Substitutions in a nanobody designed against the bacterial mRNA interferase YafQ

Target sequence: MRITDTQATKLFLYITMLLKNEALPKIARDHSLQGEWIDFREFHIGGDTLVIYKTNDQNVYLARVGSHAQLFK

Starting nanobody, numbered sequentially along the chain: ELQLVESGGGLVQAGGSLTVSCAASGDGYRIFLMGWSRQAPGKERELVAEIFLGIIKTYADTVKGRFTISRDNAKNTLYLQMNSLKPEDTAMYYCAAIALRGAVVSRHWGQGTQVTVSG

Predicted structure:
């Protein structure tokens, strides 16, 4: 999986905001998932690329990165 | 585990200068945010300065123009140059980092270094 430098910057920025308990910007379209991913959330880092993640008080666990089609077959 | 070791704290007169350092070490960590927070007795810990991806610097309003944060990416060492020090800058200064290891991103803290500004 390859992401652009701009996408990588957004990834690290959004993770930093999550660890600081800050709301992500609206363009990230951060939201909870359903079904087998019920305990996970996703945000978007540009293009058709999204990040599936889980968080607690101290950590962000990065589960998957890819396009919607790649992640939800 | 990512280790953060602060040094350079001490006693300095009001109006003086001091540089504190933070050395980071740990296998398998990618550090993308480093910063300084401080805590005075009886007060909550507050952000002082941070540097994102070694490039983007952010400062608390109370230290703008007096403090400069920098990072030596080759040595994974963070610096805080403190000029025009005031008694209200007296605090324990903590190094912090946000780092990725494997699939987990977490925040890490050092033990702190004491800065005391007299006069």
């Amino acid at each position: 999986m390859r992401i652009t430098d701009t996408q990588a910057t957004k990834l690290f920025l959004y993770i930093t905001m999550l660890l600081k308990n800050e709301a992500l910007p609206k363009i990230a379209r951060d939201h909870s998932l359903q079904g087998e991913w019920i305990d996970f959330r996703e945000f978007h880092i540009g293009g058709d690329t999204l990040v599936i993640y889980k968080t607690n008080d101290q950590n962000v666990y990065l589960a998957r990165v890819g396009s919607h089609a790649q992640l939800f077959k | 585990e990512l280790q953060l070791v602060e040094s350079g704290g001490g006693l300095v007169q009001a109006g003086g200068s001091l540089t504190v350092s933070c050395a980071a070490s740990g296998d398998g960590y990618r550090i993308f945010l480093m910063g300084w927070s401080r805590q005075a007795p009886g007060k909550e810990r507050e952000l002082v300065a941070e540097i994102f991806l070694g490039i983007i610097k952010t400062y608390a309003d109370t230290v703008k123009g007096r403090f400069t944060i920098s990072r030596d990416n080759a040595k994974n060492t963070l610096y805080l140059q403190m000029n025009s020090l005031k008694p209200e800058d007296t605090a324990m200064y903590y190094c912090a980092a946000i780092a990725l290891r494997g699939a987990v991103v977490s925040r890490h803290w050092g033990q702190g270094t004491q800065v005391t500004v007299s006069g």

All structures and effects described here come from computation, not from experiment.

1. With the starting nanobody as the reference, what does A103V in CDR3 do? Prediction: The rank is essentially unchanged, and the reference stays. Alanine rests against target Y61 and forms a backbone hydrogen bond with target L62. Valine loses the Y61 contact but keeps the bond, which needs only main-chain atoms.

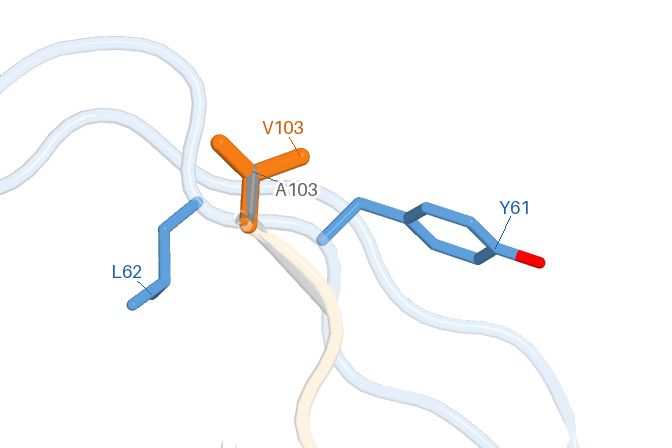
A103V beside target Y61 and L62, with the old side chain in gray, the new one in orange and target residues in blue. The close-ups each come from a single predicted structure, whose polar contacts are dashed; the text goes by what most predictions agree on, which may be fewer bonds.

2. How do L33M in CDR1 and V104Y and S106R in CDR3 fare together? Prediction: The variant ranks level with the reference and is not kept. Binder position 33 remains marginal to the interface. Y104 lies against target Y61 where valine met N59, while the long R106 side chain covers N59 and binder F32 gains target I15. The contacts are redistributed without evident benefit.

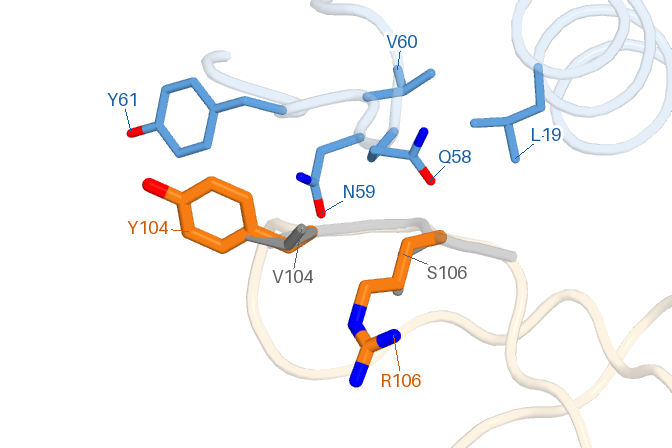
V104Y and S106R with target L19, Q58, N59, V60 and Y61.

3. What follows from F32Y in CDR1, F52S in CDR2 and I98E in CDR3? Prediction: The effect is strongly negative, so the reference stands. Serine loses the contacts that F52 makes with target F12 and L13, and binder R30 leaves F12, although Y32 stays on it. E98 adds a hydrogen bond to target T16 but puts a charge beside L19. Lost nonpolar contact and a partly buried charge are both plausible costs.

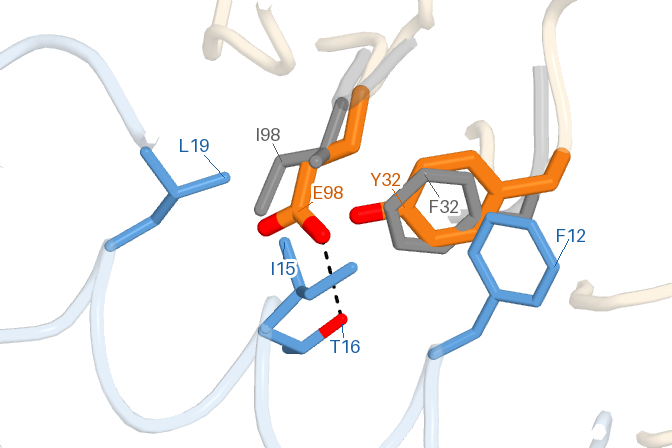
F32Y and I98E with target F12, I15, T16 and L19.

4. Where does a variant with F52I in CDR2 and L100Y in CDR3 rank? Prediction: It ranks lower and is set aside. Isoleucine is hydrophobic but does not hold target F12 and L13 as the ring does, and Y100 only grazes F12. Binder S106 and R107 gain contacts with target N59 and Q58, while binder R30 and A103 lose target F12 and Y61, respectively. Position 52 may need reach as well as hydrophobicity.

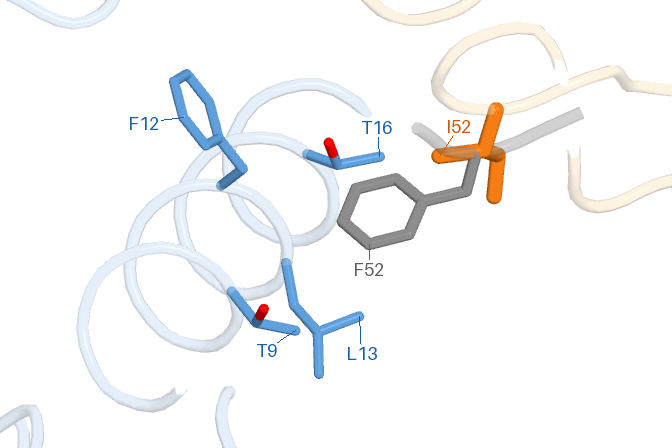
F52I with target T9, F12, L13 and T16.

5. What happens when CDR3 receives A103Y, V104L and S106L? Prediction: The variant underperforms badly in silico and is dropped. Y103 keeps alanine's contacts with target Y61 and L62, and L104 stays on target N59. L106 also settles against N59, and binder F32 gains target I15. These contacts do not explain the decline.

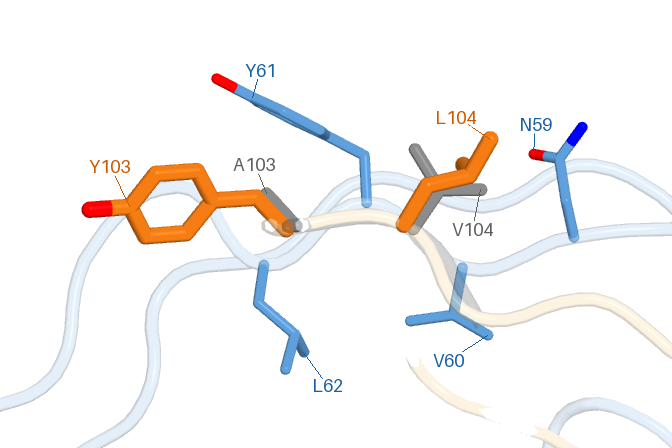
A103Y and V104L with target N59, V60, Y61 and L62.

6. What is the effect of V104A and S106T in CDR3? Prediction: It is strongly negative, and the reference is retained. In the reference, V104 sits against target N59, and S106 skims target L19, Q58 and N59. The variant cannot be placed reliably on the target, so its contacts are unknown. Trimming the valine may remove support along the target strand, but that is conjecture.

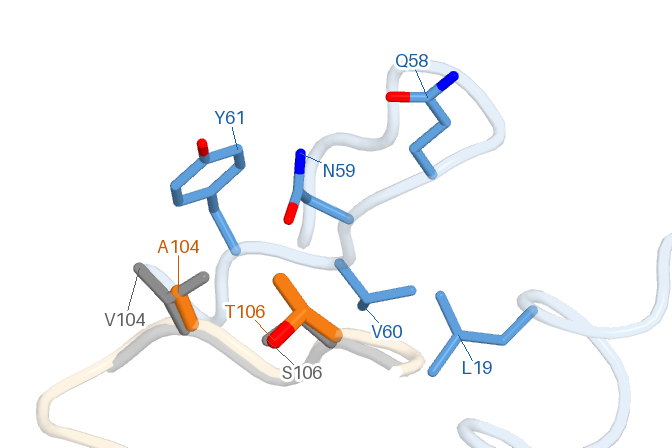
V104A and S106T with target L19, Q58, N59, V60 and Y61.

7. How does R30N in CDR1 compare on its own? Prediction: It ranks higher and becomes the reference. Arginine lies against target F12, whereas the shorter asparagine only brushes it, and binder L53 now meets that ring. Withdrawing a long, charged side chain may let leucine cover this nonpolar surface instead.

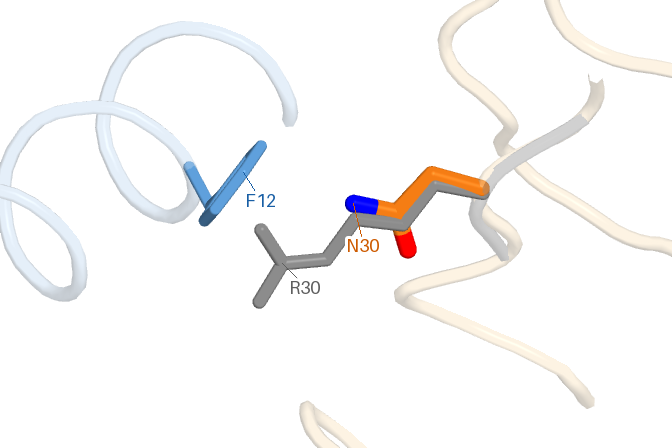
R30N beside target F12.

8. What do F52Y and L53E in CDR2 do? Prediction: The variant ranks far lower, and neither substitution is kept. Y52 contacts target T16 instead of F12 and L13. E53 still meets target F12 but loses leucine's contact with T9. Both substitutions bring polar groups to a largely hydrophobic helix face, a likely cost that cannot be divided between them.

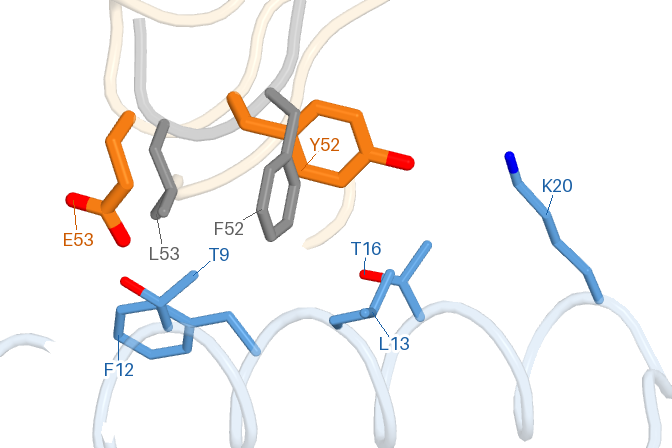
F52Y and L53E with target T9, F12, L13, T16 and K20.

9. How does E50Q in CDR2 fare with A103W and V105T in CDR3? Prediction: The effect is large and negative, leaving the reference in place. The variant's position on the target is too uncertain for its contacts to be read. In the reference, E50 forms a salt bridge with target K20, V105 meets target I15 and L19, and binder positions 103 and 105 make backbone hydrogen bonds to target L62 and V60. The lost charge, the bulky tryptophan or the polar threonine could each be responsible.

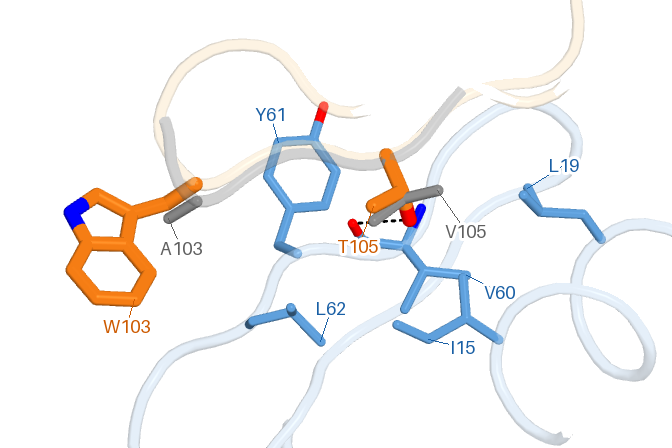
A103W and V105T with target I15, L19, V60, Y61 and L62.

10. What comes of A103Y and R107I in CDR3? Prediction: The effect is about neutral, and the reference stays. Y103 adds contact with target Y61 while keeping the L62 bond. I107 rests on target Q58 and bonds to its backbone, where arginine made only glancing contact. Binder S106 gains a hydrogen bond to target N59, but binder V105 loses target L19, which may offset the gains.

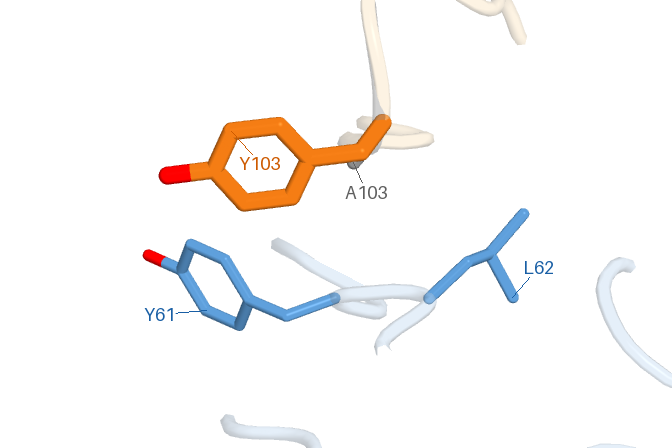
A103Y with target Y61 and L62.

11. Where do K57I in CDR2 and L100I in CDR3 place the design? Prediction: It outperforms the reference in silico and replaces it. Neither lysine nor isoleucine at position 57 makes lasting contact with the target. L100 skims target F12 and L62, and I100 skims only L62. Binder V105 gains contact with L62, so a small adjustment of CDR3 may help, though neither substitution can be credited alone.

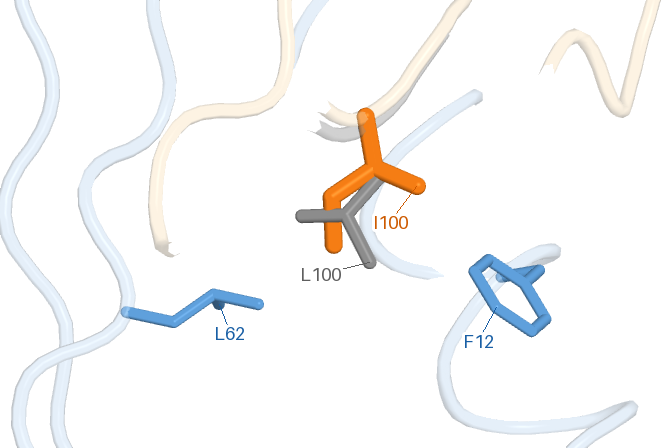
L100I with target F12 and L62.

12. What happens with N30R and F32Y in CDR1 plus I57K in CDR2? Prediction: The rank hardly moves, and the variant is not adopted. Binder positions 30 and 57 are clear of the target before and after. Y32 keeps target F12 and adds a hydrogen bond to T16, while contact with target Y61 passes from binder V104 to A103. Two earlier substitutions are reversed at no net cost, so either they matter little here or tyrosine compensates.

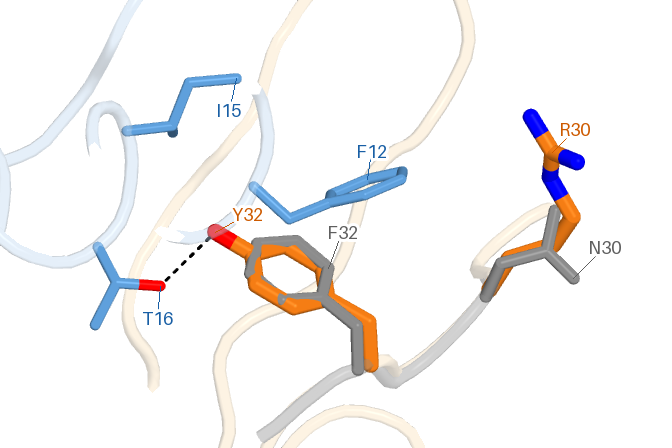
N30R and F32Y with target F12, I15 and T16.

13. How does F32Y in CDR1 perform with R107Y in CDR3? Prediction: The variant performs on a par with the reference, which is retained. Y32 again keeps target F12 and bonds to T16, and Y107 leans on target L19, which arginine only grazed. Target Y61 again passes from binder V104 to A103. The new hydrogen bond may bring little because its partners must give up bonds to water.

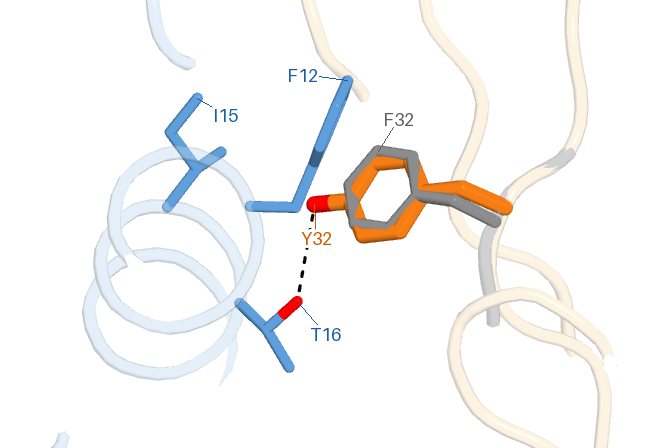
F32Y with target F12, I15 and T16.

14. What is the result of F52S in CDR2 with I98L in CDR3? Prediction: The variant ranks much lower and is discarded. L98 meets target T16 and L19, as isoleucine does. S52 retains target F12 but loses L13, and binder L53 loses target T9, although binder R107 gains a backbone bond to target Q58. Removing the ring is the likelier cause, since every variant that replaces F52 ranks lower, but I98L may contribute.

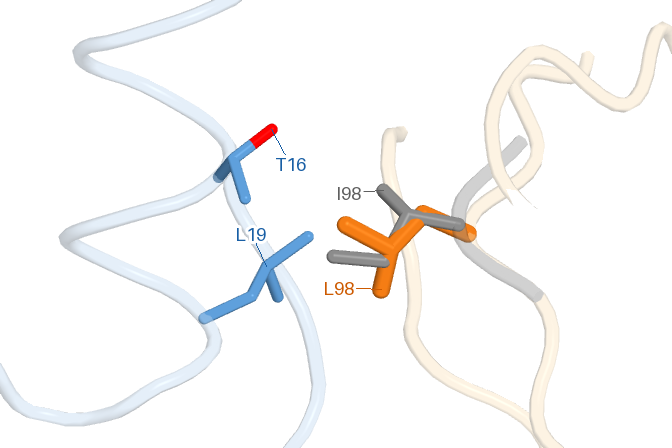
I98L with target T16 and L19.

15. What do G28N in CDR1, L53G in CDR2 and V104I in CDR3 do together? Prediction: Their effect is strongly negative, and none is carried forward. Binder position 28 stays off the target, and I104 keeps valine's contacts with target N59 and Y61. Glycine loses the contacts that L53 makes with target T9 and F12. That loss, perhaps with a more flexible loop, is the most apparent explanation.

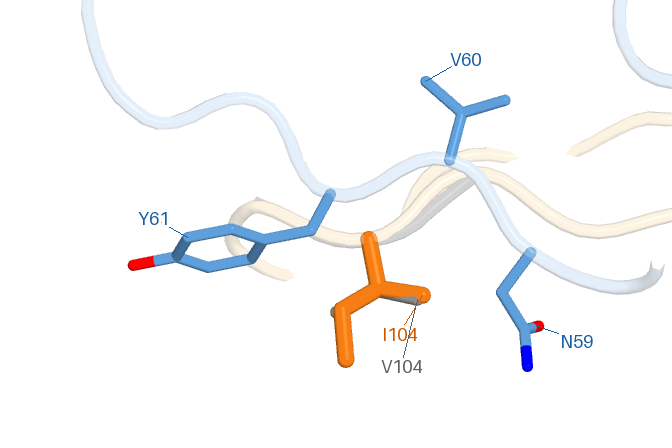
V104I with target N59, V60 and Y61.

16. How does A103V in CDR3 behave in the present reference? Prediction: It again makes no appreciable difference and is not kept. The backbone bond to target L62 persists, and binder R107 gains contact with target K20. Either small side chain seems compatible with pairing along the target strand.

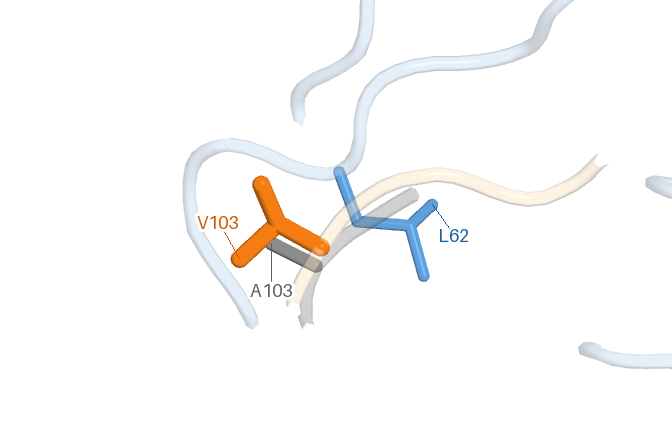
A103V beside target L62.

17. What follows from F32I in CDR1 with A103K and V105A in CDR3? Prediction: The effect is positive, and the variant becomes the reference. I32 meets target I15 and T16 in addition to F12. K103 keeps the L62 bond, lies against target Y61 and hydrogen bonds to the backbone of target A63, which suits a long nonpolar stem with a polar tip. A105 gives up target I15, L19 and L62 but keeps its backbone bond to V60. Binder L33 and F52 gain target T16, binder I100 gains target F12, and binder V104 loses target Y61. Smaller residues at 32 and 105 may let the helix sit closer, but the three contributions cannot be separated.

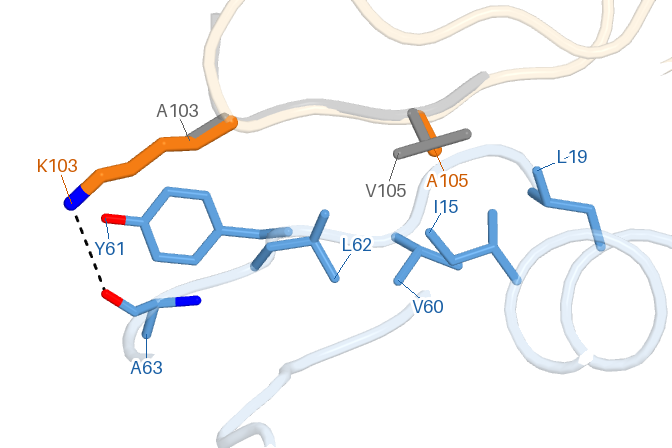
A103K and V105A with target I15, L19, V60, Y61, L62 and A63.

Variant 17 is the best design overall, carrying R30N, F32I, K57I, L100I, A103K and V105A. It ranks far higher than the starting nanobody, and its interface is predicted with confidence.

Final sequence: ELQLVESGGGLVQAGGSLTVSCAASGDGYNIILMGWSRQAPGKERELVAEIFLGIIITYADTVKGRFTISRDNAKNTLYLQMNSLKPEDTAMYYCAAIAIRGKVASRHWGQGTQVTVSG

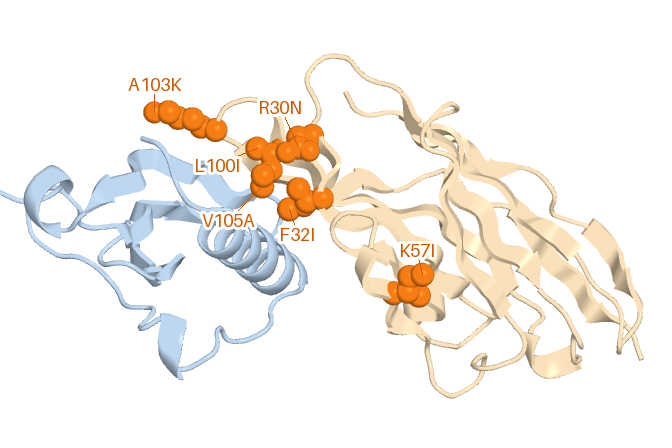
The final complex, with the target in pale blue, the binder in pale orange and side chains that differ from the start as orange spheres.

The predictions favor a binder that covers the YafQ helix around F12, L13, I15, T16 and L19 with nonpolar side chains. Binder F52 and L53 appear central, supported by isoleucines at 32, 98 and 100 and by L33. An acidic residue at binder position 50 supplies the salt bridge to target K20, though its value is never tested alone.

They also favor a CDR3 that pairs with the target strand, through backbone hydrogen bonds from binder 103 to target L62 and from binder 105 to target V60. Position 103 accepts several side chains, and the best design combines lysine there with valine at 104 and alanine at 105.

The changes to avoid, on the evidence of combined substitutions, are replacing F52, making position 53 tiny or acidic, and putting a charge at 98. Altering 104 and 106 together is neutral at best and otherwise very costly. Extra contacts at binder 107, or a hydrogen bond from tyrosine at 32, come with no net gain in predicted binding.